# Fitting an antibody to a patch of cytidine deaminase

This site on cytidine deaminase poses a problem of mixed chemistry. Acidic and basic side chains sit beside hydrophobic ones, on a surface assembled from loops, strands and helices. Water already serves the polar groups well, so a binder that displaces it must offer something in return.

The target sequence: MSMKPEVQAQLIRAARAVRRHAYAPYSRYPVGAALLTRSGKIYTGVNVENAAFPSGMCAERVAVFKAVSDGERAFEAIVVVTENGGAPCGACRQVLAEFGTDLEVVVADASGAVVLETTLAELLPASFGPQSLPGAEEA

The starting antibody Fv: VH: QVQLVQSGAEVKKPGASVKVSCKAFGYTFTKYYMHWVRQAPGQGLEWVGWIIINLDLQRYAQKFQGRVTMTRDTSISTAYMELSRLRSDDTAVYYCARSDPDRGDGMDSWGQGTMVTVSS VL: DIQMTQSPSSVSASVGDRVTIACQASQYINGFLNWYQQRPGKAPQLLIYKASNLQSGVPSRFSGSGSGTDFTLTINSLQPEDFATYYCQQTFSSPKTFGGGTKLEIK

A model of the two together, with the target as the first chain:
Amino acid sequence: MSMKPEVQAQLIRAARAVRRHAYAPYSRYPVGAALLTRSGKIYTGVNVENAAFPSGMCAERVAVFKAVSDGERAFEAIVVVTENGGAPCGACRQVLAEFGTDLEVVVADASGAVVLETTLAELLPASFGPQSLPGAEEA
Amino acid sequence: QVQLVQSGAEVKKPGASVKVSCKAFGYTFTKYYMHWVRQAPGQGLEWVGWIIINLDLQRYAQKFQGRVTMTRDTSISTAYMELSRLRSDDTAVYYCARSDPDRGDGMDSWGQGTMVTVSS
Amino acid sequence: DIQMTQSPSSVSASVGDRVTIACQASQYINGFLNWYQQRPGKAPQLLIYKASNLQSGVPSRFSGSGSGTDFTLTINSLQPEDFATYYCQQTFSSPKTFGGGTKLEIK
């Protein structure tokens, strides 16, 4: 892990704090995320569920979309806080991978105890990339 | 004018350490990343690692993990690379190079290089 | 680690020729591919970043193309100053690996 312990602790605190705002009435599984950009900014997100499950949005993607909407496209680390330390879902891994797989991934439980420290590259053994889409070769 | 100026050539014995400096001019030092890239005589380029200047965060190529330390001093706009337990195959020119994190990490400015020779 | 394979390892060409240099990544790198020129005895210089974007100050005879894992640097209307070694580099994942280089010799 290349992230300084005090920075990791800061991200865990941010993800834990925002987690209380999760809208998770269907799963009862609130998730908080804190994304560190290369410029040093922190963006938080929570899951926002929907009765039509495909319309829901995970905490990680909320954090990424906020960062990108603010002009940030380079990411260094993401912390995800869940009840029991569950890892990011496959869709969230793919959204994050759009910006490179160098990203540090830390998962903590509700107490802030770290359950998993890894990289996005290690979590994404097979990936769907933009080159799999029509017109991707034009990019 | 962007410029990176490195410390002078070093001759070392196996087992020693070397610390190369890279002083930045003409830009906001903390807004860029600093890479270290080496090139053995007659060989290609090899990425050693980088430091994210404003965050003081480093990533190293696995083959250097445990032997390399990259630091910086933002008060004098200077980056450093220290390589320990030197071996003869560490003989190379060591470059610092900055990159823009928002432009695909292309290394758009390079230092002049520092020759490090490791011989018994 | 992502391995970058360049071809050819060397090429001889005449002034005015069009030269292409290929670079292949061992896995998907989403356009995070840079090209550098290194003249003898000098530090490398950035030519192309993110596969196809021309670095400021680089002549328009240089261009980059490609996607996914296969990338090409093209030099149109070769000039004497283009004698150099060319390297590709991926920055999608650490370590930020370079290709083995292509030495361009001008006849």

Antibody residues carry the label HC (heavy chain) or LC (light chain), and unlabelled residues belong to the target. Numbering runs sequentially along each chain and follows no antibody scheme. Each mutant is built on the running best, initially the starting design, and compared with it. However plausible they look, all structures and binding effects here are computed predictions, not measurements.

## 1. LC F92Y

Q: What is the expected binding outcome of LC F92Y?

A: Probably improved binding, and this mutant becomes the running best. With LC Phe92 in CDR-L3, the antibody cannot be placed reliably on the target. LC Tyr92 hydrogen-bonds to the Ala97 backbone, lies against Gly100 and Thr101, and pairs its own backbone with that of Thr101. The only addition is a hydroxyl, which likely anchors the ring.

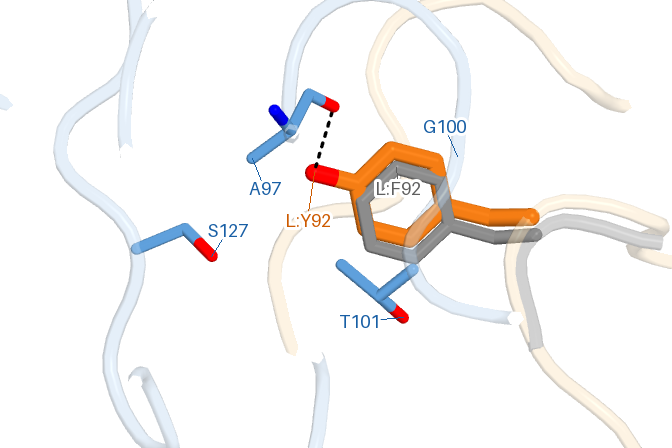
LC F92Y, with the old side chain in gray, the new one in orange, and target Ala97, Gly100 and Thr101 in blue. In every panel, a dashed line is a polar contact in that particular model; the discussion ignores those that don't recur across predictions.

## 2. HC L57Y

Q: I'm deciding whether to order HC L57Y. Is it predicted to bind better or worse than the running best?

A: Neither, it's about the same, so HC Leu57 stays. This CDR-H2 leucine rests against Met3, Lys4 and Glu76. Tyrosine keeps those neighbors and also reaches Ser2, Val7 and Leu36, but the wider footprint brings no evident benefit.

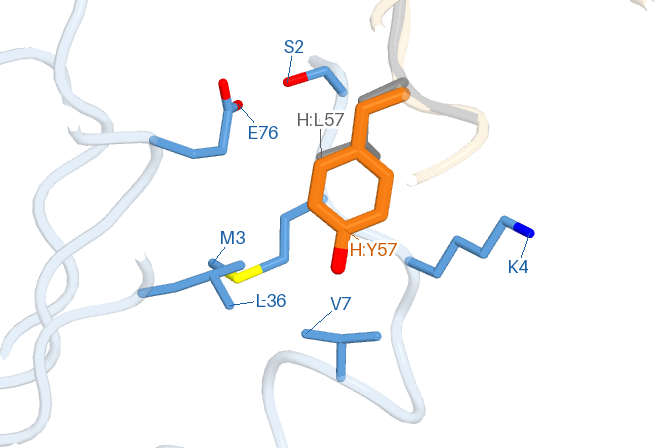
HC L57Y beside target Ser2, Met3, Lys4, Val7, Leu36 and Glu76.

## 3. LC S93V

Q: What does LC S93V do to the interaction with the target?

A: It loosens the predicted interaction and is set aside. LC Ser93 in CDR-L3 hydrogen-bonds to Thr101, whereas the valine mutant has no dependable binding geometry. Either the missing hydroxyl or the branched bulk could be responsible.

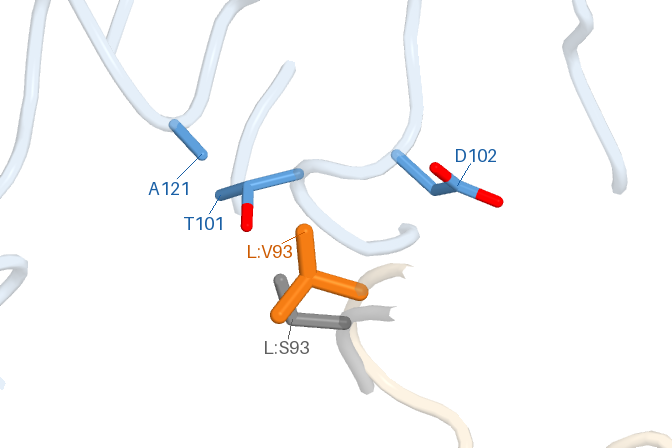
LC S93V near target Thr101, Asp102 and Ala121.

## 4. LC S93A

Q: I need a binder at least as good as the running best. Does LC S93A clear that bar?

A: No, it is predicted to fall short, so LC Ser93 stays. Alanine also leaves the antibody's placement uncertain. Since it is too small to crowd its neighbors, loss of the hydrogen bond to Thr101 is the likelier explanation for both substitutions.

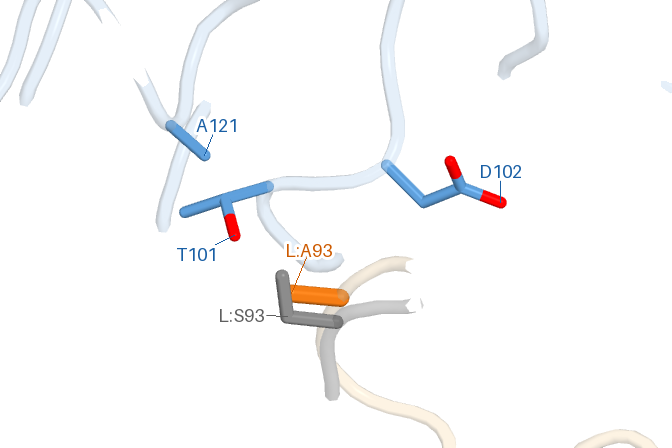
LC S93A near target Thr101, Asp102 and Ala121.

## 5. HC L55R

Q: What is the expected binding outcome of HC L55R?

A: Probably greatly diminished binding, and the mutant is dropped. HC Leu55 in CDR-H2 sits against Arg38 and Gly40. Arginine would bring a long, positive side chain toward the positive Arg38, but no trustworthy complex emerges to show whether charge or shape is at fault.

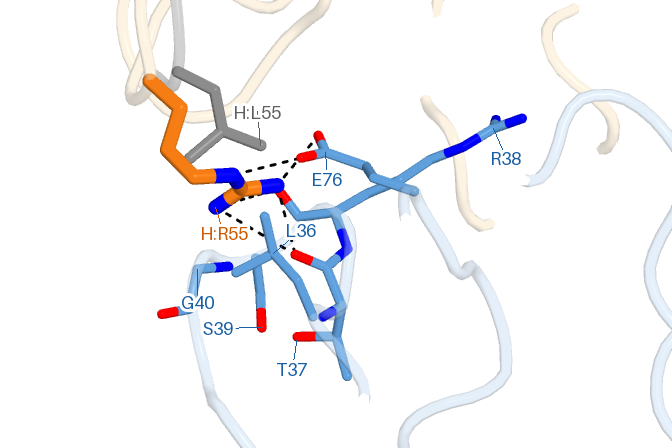
HC L55R with target Leu36 through Gly40, and Glu76.

## 6. HC Y33F

Q: Should I expect HC Y33F to bind better or worse than the running best?

A: Neither, predicted binding is about the same, and HC Tyr33 is retained. Both rings lean on Arg38 from CDR-H1, which suggests that this hydroxyl is dispensable.

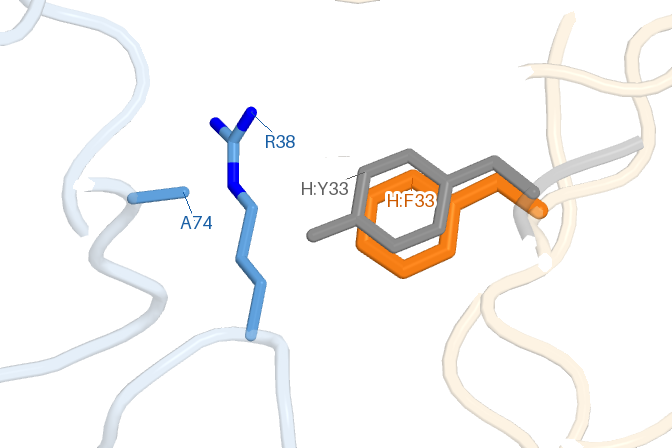
HC Y33F beside target Arg38 and Ala74.

## 7. HC D105E

Q: What does HC D105E do to the interaction?

A: Nothing notable; the modelled interaction holds, and HC Asp105 stays. Either acid forms a salt bridge from CDR-H3 to Arg38. The pairing seems flexible enough to absorb an extra methylene.

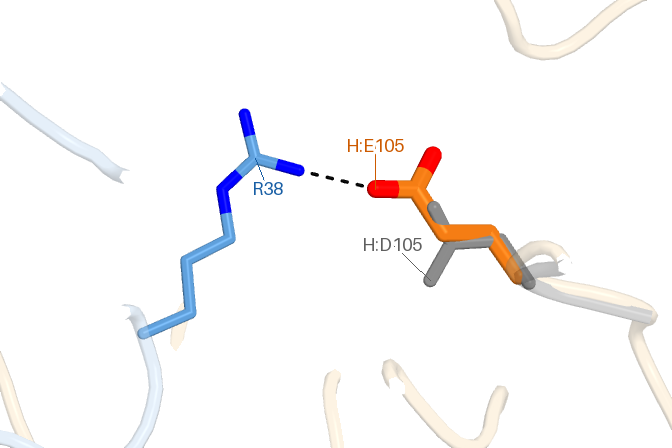
HC D105E beside target Arg38.

## 8. HC Q58Y

Q: Does HC Q58Y clear the bar set by the running best?

A: Yes, it is predicted to match it, though it does not replace it. HC Gln58 in CDR-H2 only grazes Ser2. Tyrosine makes fuller contact and hydrogen-bonds to Ser2 through its own backbone. Chain ends are often mobile, so holding this one may be worth little.

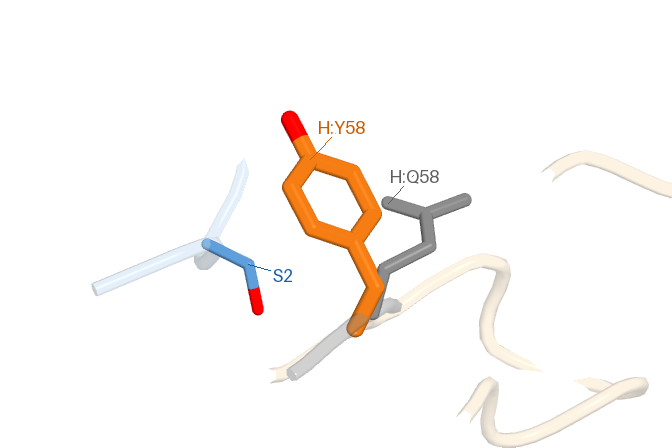
HC Q58Y beside target Ser2.

## 9. HC P101Y

Q: What is the expected binding outcome of HC P101Y?

A: Probably greatly improved binding, and it joins LC F92Y in the running best. HC Pro101 in CDR-H3 hardly reaches Ala74. Tyrosine settles against Arg73, Ala74 and Phe99 and hydrogen-bonds to the Phe99 backbone, apparently filling unused space while satisfying a polar group. Elsewhere, HC Asn54 gains a hydrogen bond to the Arg38 backbone, and the LC Tyr92 backbone gains one to Thr101.

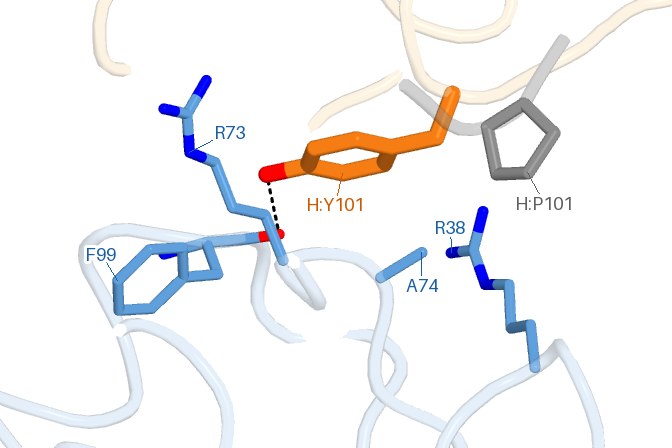
HC P101Y among target Arg38, Arg73, Ala74 and Phe99.

## 10. LC Y92H

Q: I'm considering ordering LC Y92H. Does it bind better or worse than the running best?

A: Far worse; predicted binding drops sharply, so LC Tyr92 stays. Histidine keeps the packing and backbone pairing with Thr101 but loses the Ala97 hydrogen bond and the Gly100 contact. HC Tyr101 also stops resting against Phe99. The smaller ring can form hydrogen bonds, but probably cannot reach as far as the tyrosine hydroxyl.

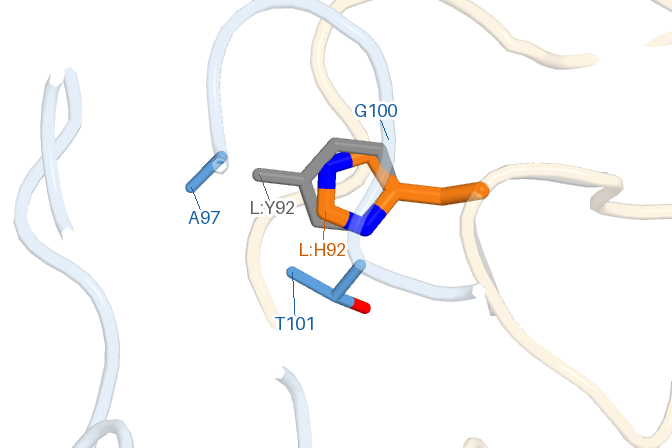
LC Y92H beside target Ala97, Gly100 and Thr101.

## 11. LC F32V

Q: What does LC F32V do to the interaction?

A: It greatly loosens the predicted interaction and is discarded. LC Phe32 in CDR-L1 presses against Phe99, while valine finds no lasting contact, presumably because it is too short. The heavy chain shifts too: HC Trp50 and HC Ile52 leave Arg38, and HC Arg59 loses a salt bridge to Glu76. New hydrogen bonds from HC Tyr33 to Arg38 and Glu76 do not compensate.

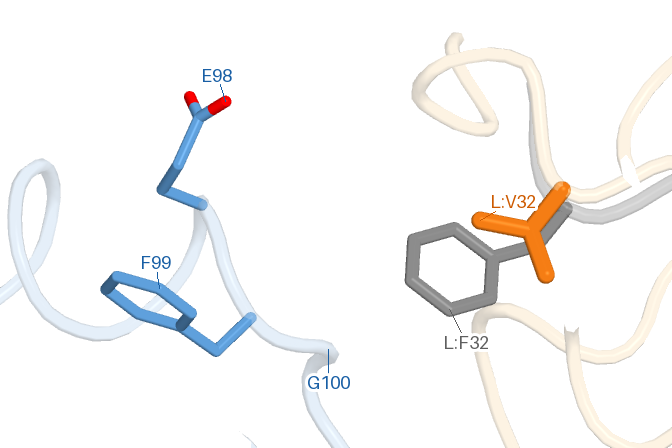
LC F32V beside target Glu98, Phe99 and Gly100.

## 12. LC S94Y

Q: I need to at least match the running best. Does LC S94Y manage that?

A: Yes, it is predicted to surpass it, and the substitution is carried forward. LC Ser94 in CDR-L3 hydrogen-bonds to Asp102 through both side chain and backbone. Tyrosine trades those bonds for packing against Asp102, which now pairs backbones with LC Tyr92. These gains seem to outweigh Asp102 losing contact with HC Arg59 and lying close to the similarly charged HC Asp105.

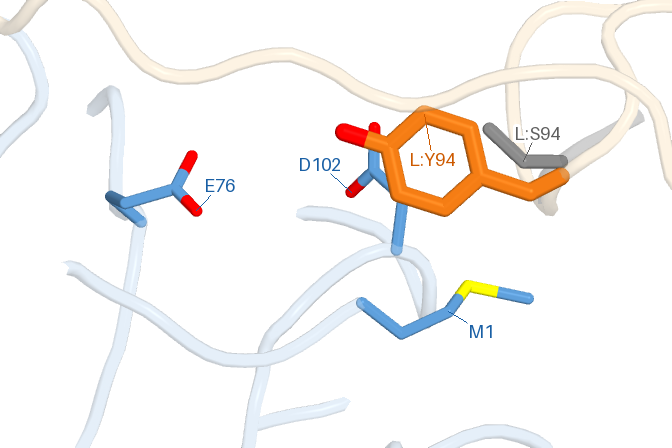
LC S94Y with target Met1, Glu76 and Asp102.

## 13. HC Y101L

Q: What is the expected binding outcome of HC Y101L?

A: Probably much diminished binding, so HC Tyr101 stays. Leucine touches Arg38 and Ala74 but gives up Arg73 and the hydrogen bond to the Phe99 backbone. HC Asn54 also loses its bond to Arg38, while the light chain picks up Pro130 and Glu98. Hydrophobic bulk alone appears insufficient here.

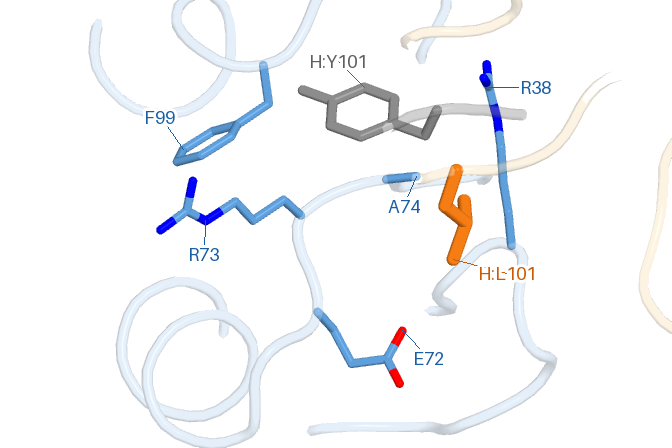
HC Y101L among target Arg38, Arg73, Ala74 and Phe99.

## 14. LC Y92E

Q: Before I order LC Y92E, should I expect better or worse binding than the running best?

A: Much worse; computed binding falls steeply, and the mutant is dropped. Glutamate preserves the backbone pairing with Thr101 and Asp102 and hydrogen-bonds to Thr101, but LC Ser93 loses its own bond there. As with histidine, this position no longer contacts Ala97 or Gly100, again suggesting that tyrosine's reach matters.

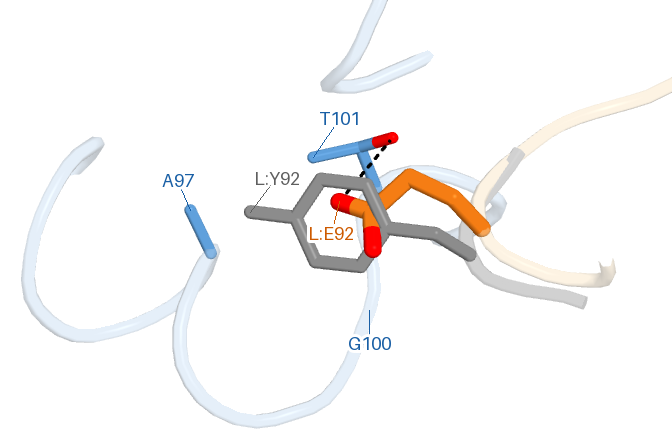
LC Y92E beside target Ala97, Gly100 and Thr101.

## 15. HC L55R

Q: What does HC L55R do to the interaction now that HC Tyr101 and LC Tyr94 are present?

A: It again loosens the predicted interaction severely, and HC Leu55 stays. Leucine here lies against Arg38 and Glu76. Arginine leaves Arg38, touches Leu36 and forms a salt bridge with Glu76, while HC Asn54 loses its bond to the Ser39 backbone and HC Leu57 comes off Met3. The new charge pair apparently cannot pay for the disturbed fit of CDR-H2.

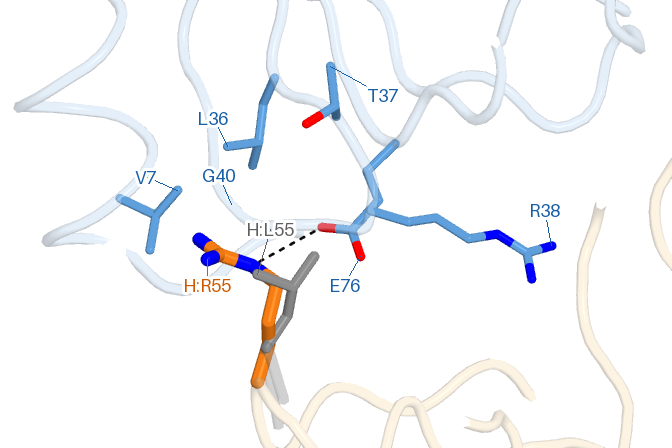
HC L55R with target Val7, Leu36, Arg38 and Glu76.

## 16. HC Y101P

Q: Is HC Y101P at least as good as the running best?

A: No, its predicted binding falls short, and it is not kept. Restoring proline removes the contacts with Arg73, Ala74 and Phe99 and supplies no stable replacement. HC Asp105 also loses its salt bridge to Arg38. New light-chain contacts with Pro130, Glu98 and Arg38 fail to close the gap, supporting a direct role for the tyrosine.

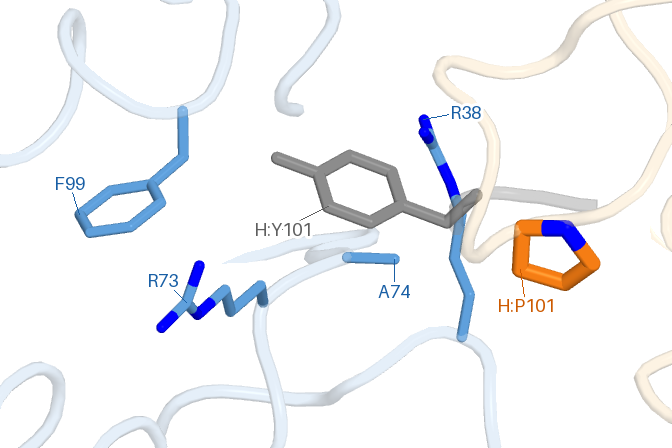
HC Y101P among target Arg38, Arg73, Ala74 and Phe99.

## 17. LC Y94T

Q: What is the expected binding outcome of LC Y94T?

A: Probably diminished binding, so LC Tyr94 stays. Threonine restores the serine-like hydrogen bonds to Asp102, brings HC Arg59 back to it and removes its close approach to HC Asp105. Yet the ring's packing disappears, as does the backbone pairing of LC Tyr92 with Asp102. Serine and threonine both suggest that the arrangement with tyrosine is worth more.

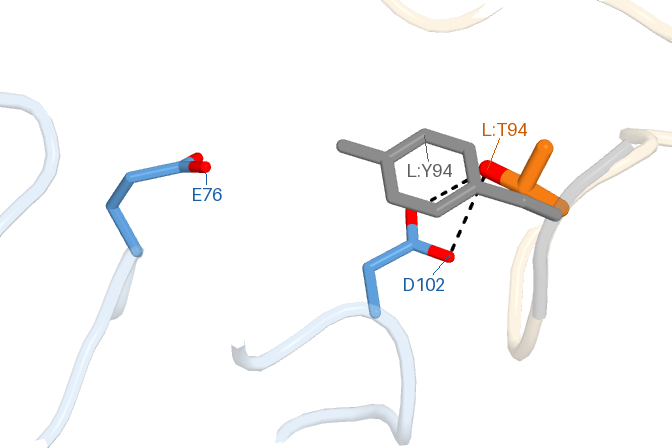
LC Y94T beside target Glu76 and Asp102.

## What this target wants

The best design overall is mutant 12, HC P101Y + LC F92Y + LC S94Y. It is predicted to bind far better than the start, and its interface is modelled with confidence.

Its sequence: VH: QVQLVQSGAEVKKPGASVKVSCKAFGYTFTKYYMHWVRQAPGQGLEWVGWIIINLDLQRYAQKFQGRVTMTRDTSISTAYMELSRLRSDDTAVYYCARSDYDRGDGMDSWGQGTMVTVSS VL: DIQMTQSPSSVSASVGDRVTIACQASQYINGFLNWYQQRPGKAPQLLIYKASNLQSGVPSRFSGSGSGTDFTLTINSLQPEDFATYYCQQTYSYPKTFGGGTKLEIK

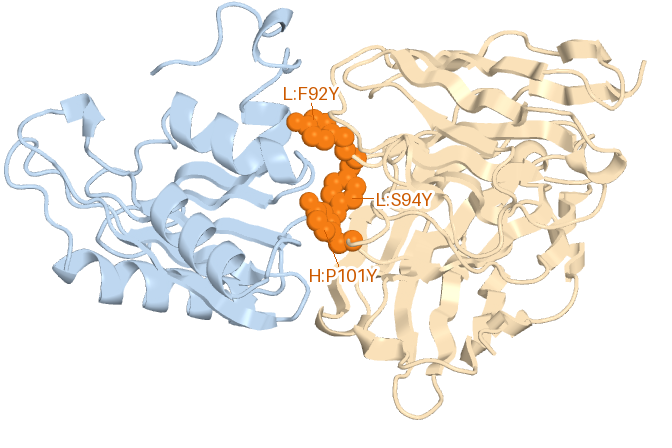
The final complex, with the target in pale blue, the antibody in pale orange, and the side chains of HC P101Y + LC F92Y + LC S94Y as orange spheres.

The predictions favor aromatic side chains along the target's stretch from Ala97 to Asp102. Tyrosine is preferred at LC 92 and HC 101, where the ring packs and the hydroxyl reaches target backbone. LC Phe32 covers Phe99, LC Tyr94 lies against Asp102, and LC Ser93 offers a small hydroxyl to Thr101.

Around Arg38, they favor leucine over arginine at HC 55, and accept either tested ring at HC 33 and either acid at HC 105. Tyrosines at HC 57 or HC 58, facing the target's N-terminus, add no clear benefit.

They argue against replacing the rings at LC 32, LC 92, LC 94 and HC 101 with smaller side chains, or removing the hydroxyl at LC 93. They also warn against accepting a new salt bridge or hydrogen bond at the price of established packing.